Mutating a nanobody against CutA

The surface covered by this nanobody, on the divalent cation tolerance protein CutA from a Gammaproteobacteria bacterium, comprised the start of one helix, the end of another, their adjoining loops and a small part of a strand. All structures and outcomes here were model-based predictions, and none was tested experimentally.

Target sequence: MNRMSDMNDYIMIFSTCPGSITAKQIAQDLVANSRAACVNVIPGVHSYFKWGNKVDVKEEYLLVIKTRADLFEQVKKDILSLHPYELPEIISVPLKDGFDGYLNWVNQVTK

Starting nanobody: QVQLQESGGGLVQAGGSLRLSCAASGNINRYYARGWYRQAPGKEREFVAAIFRRGKTTYADSVKGRFTISRDNAKNTVYLQMNSLKPEDTAVYYCASDDLDYWGQGTQVTVSS

Numbering was sequential along each chain and followed no antibody scheme. The starting nanobody served as the first running best.

Round 1 introduced G35D+R53L+T58P. Binder Gly35, in CDR1, had grazed target Ile21. In CDR2, Arg53 had rested against target His83 and Pro84, hydrogen-bonded to the Pro84 backbone and formed a salt bridge with Glu86, while binder Thr58 had hydrogen-bonded to target Gln25. The set was flagged for a large predicted affinity loss. No reliable binding pose emerged. A charge beside a hydrophobic residue, the removal of arginine's polar bonds and a proline constraint on the backbone were all possible causes.

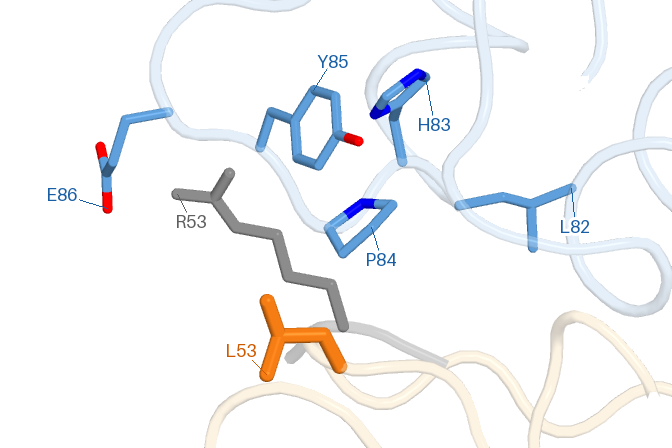
R53L overlaid on the earlier pose, with the old side chain in gray, the new one in orange and target residues, including His83, Pro84 and Glu86, in blue. Only one of the repeated predictions is pictured each time, with dashes for its possible hydrogen bonds; a bond that most other predictions lack is treated as absent in the text.

Round 2 tried D98N in CDR3. Binder Asp98 had lain against target Gly19 and Ile21, hydrogen-bonding to the backbone of Ser20, Ile21 and Thr22 and to the Thr22 side chain. The modelled interface after D98N was much less stable. The variant could not be placed with confidence. Backbone NH groups exposed at the start of a helix suit a negatively charged acceptor, so neutral asparagine probably made a poor cap despite its similar shape.

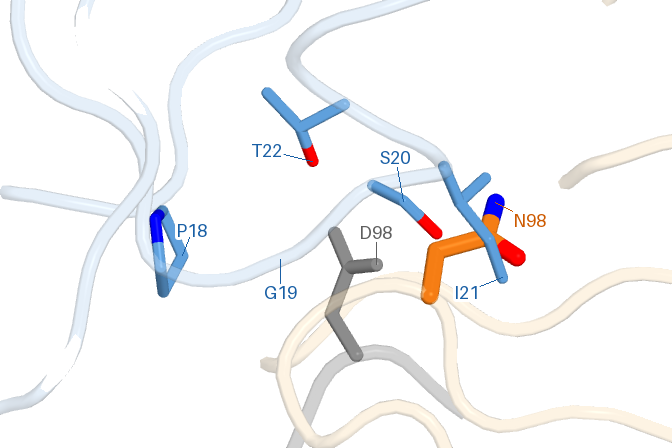
D98N overlaid on the earlier pose, beside target Pro18 through Thr22.

Round 3 combined Y32L+K56V+T58V. Binder Tyr32, in CDR1, had touched target Pro18, Pro84 and Tyr85. In CDR2, Lys56 had touched target Leu82, and Thr58 had bonded to target Gln25. Predicted affinity increased relative to the running best, and all three mutations were carried forward. Leu32 kept both target prolines, Val56 met Leu82, and Val58 lay against Gln25 without a hydrogen bond. Binder Arg53 lost its contact with target His83. Compact hydrophobic side chains may have suited the proline and leucine surfaces, although no single mutation could be credited.

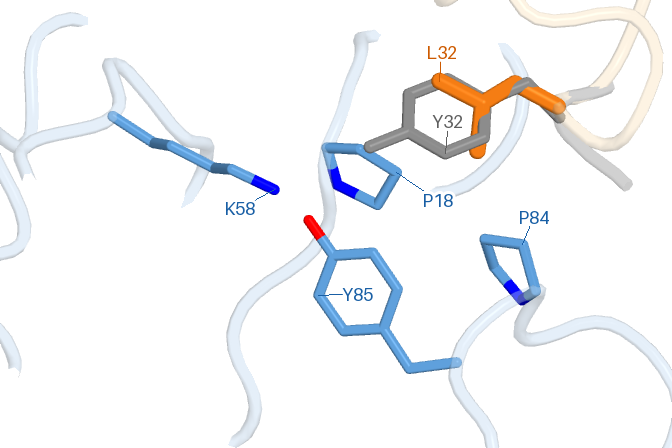
Y32L beside target Pro18, Pro84 and Tyr85.

Round 4 tested A33G+F52Y+V56R. Binder Ala33 had touched target Ile21, and Val56 had touched target Leu82. Phe52, in CDR2, had spanned both target helices through Ile21, Thr22, Gln25 and Leu82. The entry for this set was a large predicted regression from the running best. In a shifted pose, Gly33 had no lasting contact, Tyr52 hydrogen-bonded to target Gln25 and kept Leu82, and Arg56 gained a salt bridge to target Asp29 and a hydrogen bond to Ser81. Binder Arg54 also gained bonds to the target backbone, but Leu32 left both prolines. The new polar bonds apparently did not repay the lost hydrophobic packing.

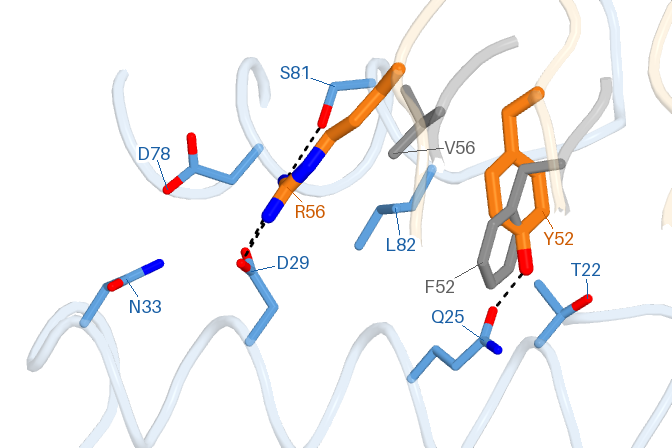
F52Y+V56R near target Gln25, Asp29, Ser81 and Leu82.

Round 5 made Y31S in CDR1, where the tyrosine had only brushed target Pro84. Predicted binding deteriorated sharply. No dependable pose was found, and so slight a contact did not explain the loss. The ring may have helped to shape the binder's own loop.

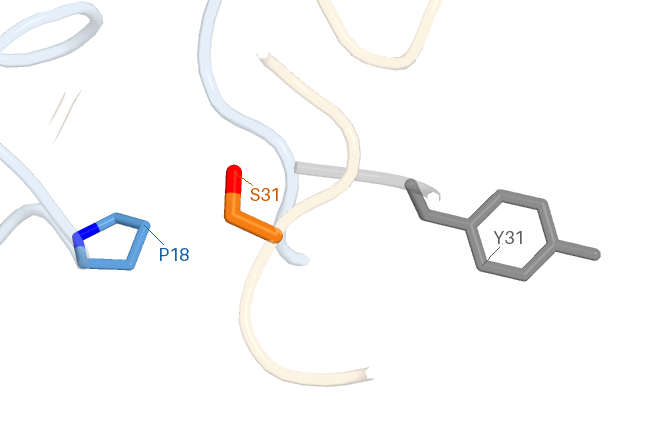
Y31S overlaid on the earlier pose, near target Pro18.

Round 6 applied F52M to the binder ring lying against target Ile21, Thr22, Gln25 and Leu82. The flag on F52M was a large expected loss of affinity. The variant's placement was uncertain. Methionine is hydrophobic too, which suggested that this patch favored the broad, rigid face of phenylalanine over a flexible chain.

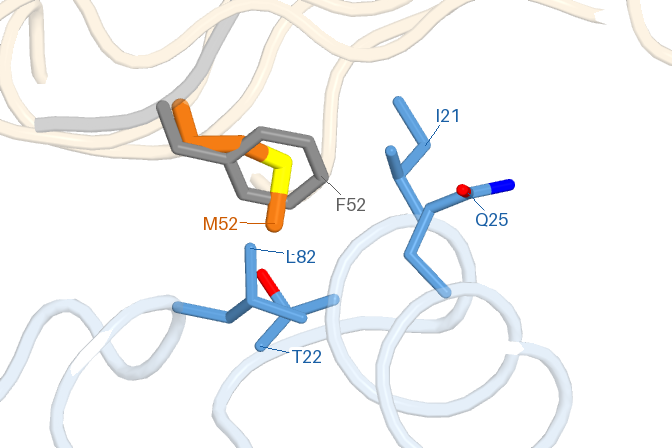
F52M among target Ile21, Thr22, Gln25 and Leu82.

Round 7 brought L32F+R53K+D101S. Binder Leu32 had touched target Pro18 and Pro84, and Arg53 had bonded to the target's Pro84 backbone and Glu86. Asp101, in CDR3, had hydrogen-bonded to the target's Ser20 backbone and Tyr61. The interface was predicted to be far less stable. With no trustworthy pose, the cause stayed open. Lysine kept the charge but lacked arginine's spread of donors, serine may have fallen short of aspartate's partners, and phenylalanine added bulk.

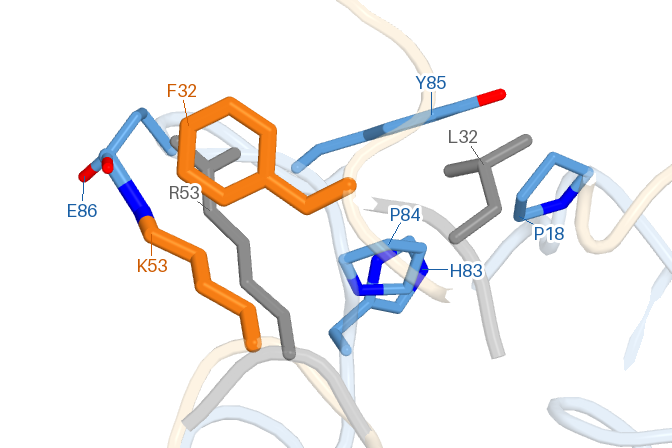
L32F+R53K near target Pro18, Pro84 and Glu86.

Round 8 repeated D98N, now on the round 3 design, where binder Asp98 still capped target Ser20 through Thr22. Computed affinity decreased steeply against the running best. Again no pose was convincing. The same result in two backgrounds strengthened the inference that the cap depended on the carboxylate.

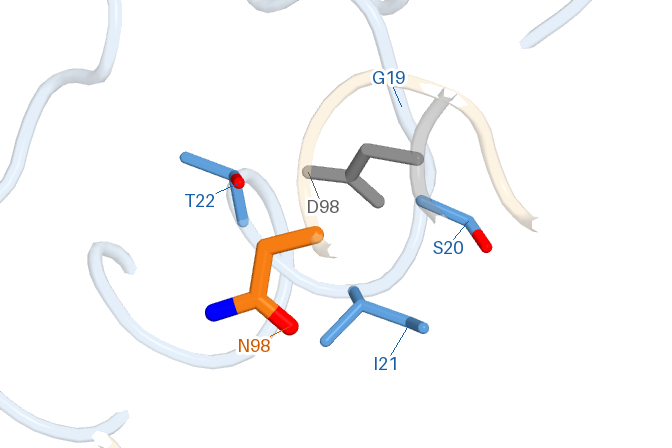
D98N beside target Gly19 through Thr22.

Round 9 tested L32Y+G55D+V58T, restoring two starting residues. Binder Leu32 had touched target Pro18 and Pro84, Val58 had touched target Gln25, and Gly55, in CDR2, had no regular partner. This was entered as a predicted regression from the running best. Tyr32 regained target Tyr85, Thr58 met target Gln25 without its former hydrogen bond, and Asp55 made no lasting contact. Binder Tyr31 and Arg53 gained contacts, but Asp98 lost its bond to the target's Ser20 backbone. A weakened cap was one possible reason, and loss of glycine's flexibility in CDR2 was another.

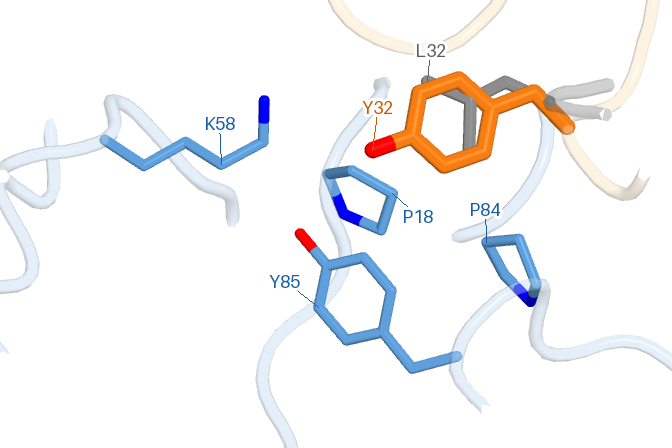
L32Y beside target Pro18, Pro84 and Tyr85.

Round 10 introduced G35Y, at the binder glycine that had skimmed target Ile21. Modelled binding deteriorated greatly. The complex had no well-defined arrangement, and a large ring may have crowded either the target helix or the neighboring binder residues.

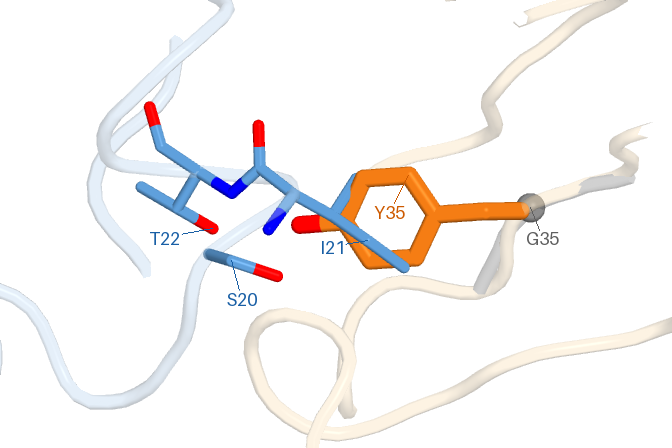
G35Y overlaid on the earlier pose, near target Ser20, Ile21 and Thr22.

Round 11 combined Y31R+V58T+D98R. Binder Tyr31 had brushed target Pro84, Val58 had rested on target Gln25, and Asp98 had capped the target helix. The combination was flagged for a large computed affinity loss. No credible pose resulted. Arginine at 98 would bring positive charge to the positive end of the helix, a likely penalty, although replacing Tyr31 had also been costly alone.

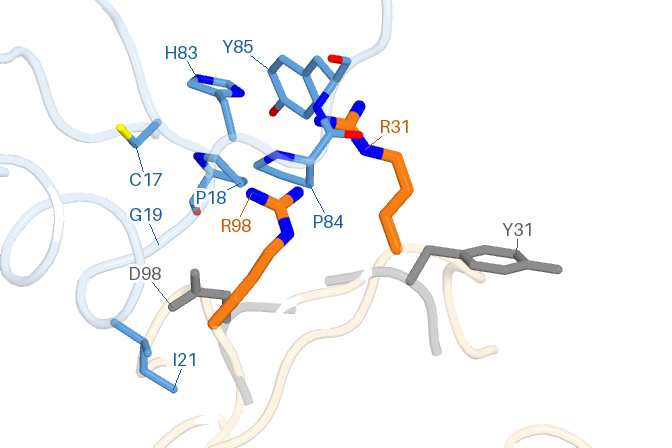
Y31R+D98R overlaid on the earlier pose, near target Pro18, Gly19, Ile21 and Pro84.

Round 12 tried R34S+G35M+D98G. Binder Arg34 and Gly35, in CDR1, had both lightly touched target Ile21, while Asp98 had supplied the cap. The modelled interface afterward was less stable. The binder shifted, with Met35 and Phe47 now against target Ile21, Asp99 against target Tyr85 and Asp101 in a salt bridge with target Lys58. Ser34 had no stable contact and Gly98 only glancing ones. Binder Ala33 and Phe52 left Ile21, and Leu32 left target Pro18. The new arrangement may have partly offset the missing cap, since the loss was smaller than with D98N.

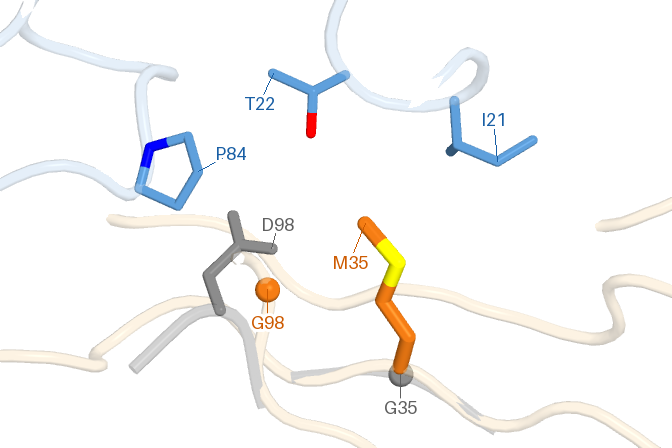
G35M+D98G near target Ile21, Thr22 and Pro84, with the old binder overlaid on the new pose.

Round 13 made R34G+S97N+D101N. Binder Arg34 and the CDR3 residue Ser97 had grazed target Ile21, and Asp101 had bonded to target Ser20 and Tyr61. Expected affinity fell far below that of the running best. The variant could not be reliably positioned. As in round 7, removing the Asp101 carboxylate may have weakened its hydrogen bonds, but neither round isolated that mutation.

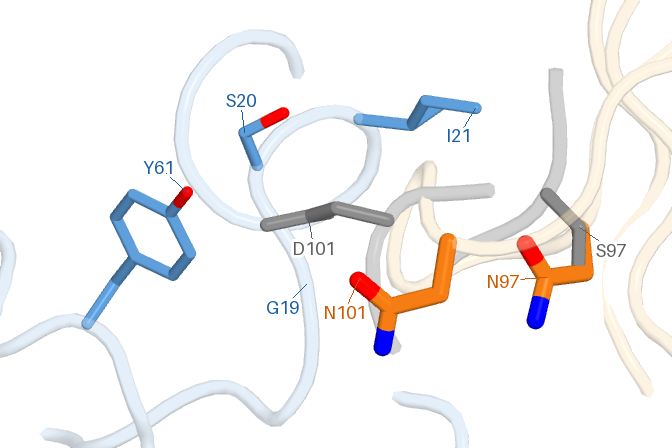
S97N+D101N near target Ser20, Ile21 and Tyr61.

Round 14 tested F52P, at the binder ring that had bridged target Ile21 and Leu82. The entry was a large regression in predicted binding. No clear pose remained. Proline probably could not cover the same surface and may also have distorted the start of CDR2.

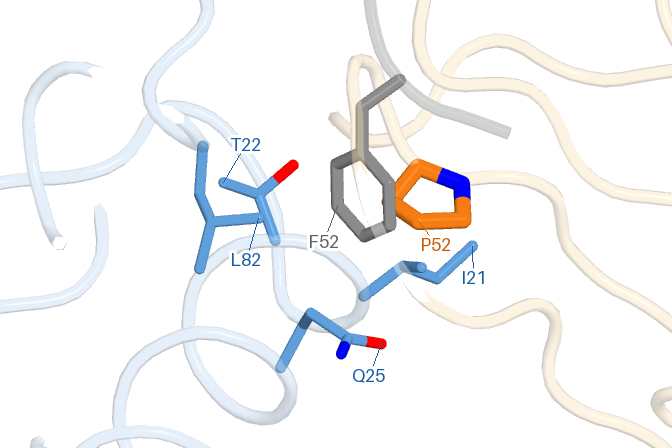
F52P among target Ile21, Thr22, Gln25 and Leu82.

Round 15 introduced L100R in CDR3, where the leucine had made no persistent contact with the target. Predicted binding improved greatly, and the mutation was carried into the running best. Arg100 made no persistent contact either, so direct contacts did not explain the gain. A positive residue amid binder Asp98, Asp99 and Asp101 might have steadied the loop, but that remained conjecture.

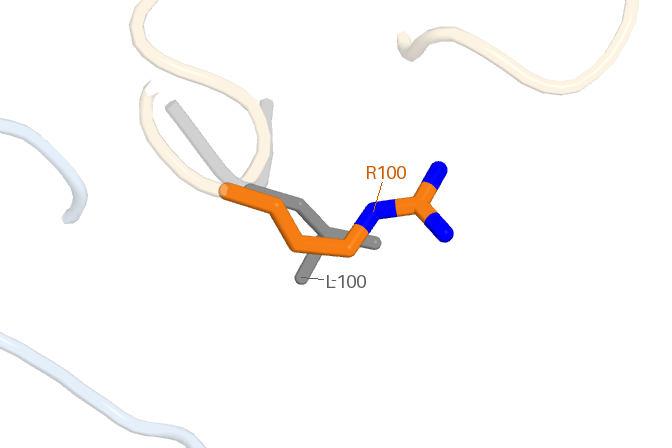
L100R, with no target residue close enough to be drawn.

Round 16 tried V56I, at the binder valine resting on target Leu82. It was flagged as leaving predicted affinity about the same, and the running best kept valine. Ile56 retained Leu82 and also reached target Ser81. Valine apparently already supplied the useful hydrophobic contact.

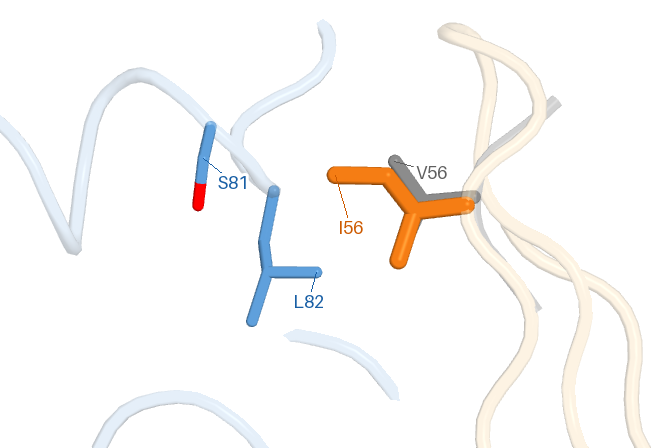
V56I beside target Ser81 and Leu82.

Round 17 made D98W, at the binder aspartate bonded to target Ser20, Ile21 and Thr22. The computed interface was much less stable. No pose could be trusted. Tryptophan offered more surface, but it could not accept the capping hydrogen bonds and was probably too bulky.

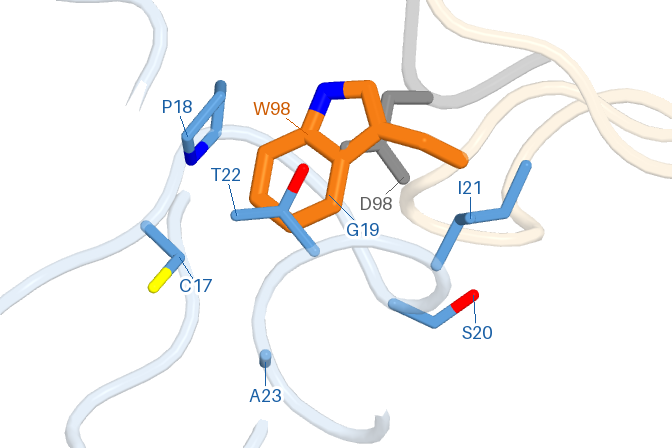
D98W overlaid on the earlier pose, beside target Cys17 through Ala23.

Round 18 placed D98Y at the same helix-capping position of the binder. Predicted affinity decreased sharply with the running best as reference. The binding geometry was again unresolved. A neutral hydroxyl at the far end of a ring was presumably no substitute for a short carboxylate.

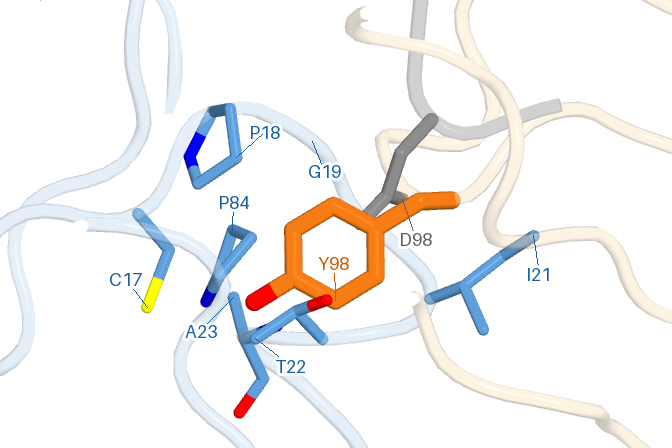
D98Y overlaid on the earlier pose, near target Gly19, Ile21, Thr22 and Pro84.

The overall best was the round 15 design, carrying Y32L+K56V+T58V+L100R. It was predicted to bind far better than the starting nanobody, and its interface was modelled with confidence.

Final nanobody: QVQLQESGGGLVQAGGSLRLSCAASGNINRYLARGWYRQAPGKEREFVAAIFRRGVTVYADSVKGRFTISRDNAKNTVYLQMNSLKPEDTAVYYCASDDRDYWGQGTQVTVSS

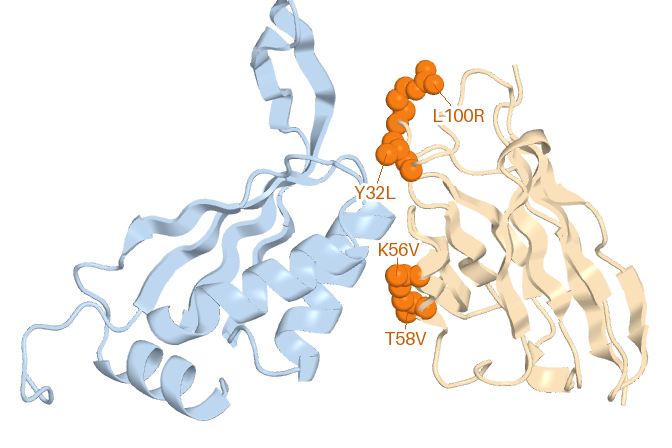
The whole final complex, with the target in pale blue, the binder in pale orange and side chains that differ from the start as orange spheres.

The predictions favored a binder that capped the target helix at Ser20 through Thr22 with an aspartate at position 98 and laid a phenylalanine at 52 across target Ile21, Thr22, Gln25 and Leu82. Every variant that replaced either residue fared worse. Around these two, binder Ala33 touched target Ile21, Asp101 bonded to target Ser20 and Tyr61, and binder Arg53 and Arg54 bonded to the target backbone at Pro84 and His83, respectively, although none of these was mutated alone.

The models also favored aliphatic binder residues as a group: leucine at 32 against the target prolines, valine or isoleucine at 56 against target Leu82, and valine at 58 against target Gln25. They preferred tyrosine to serine at 31 and arginine to leucine at 100, despite little or no direct contact. They argued against neutral, positive or bulky residues at 98, against enlarging binder Gly35, and against trading the hydrophobic packing on target Ile21 and the prolines for extra polar bonds.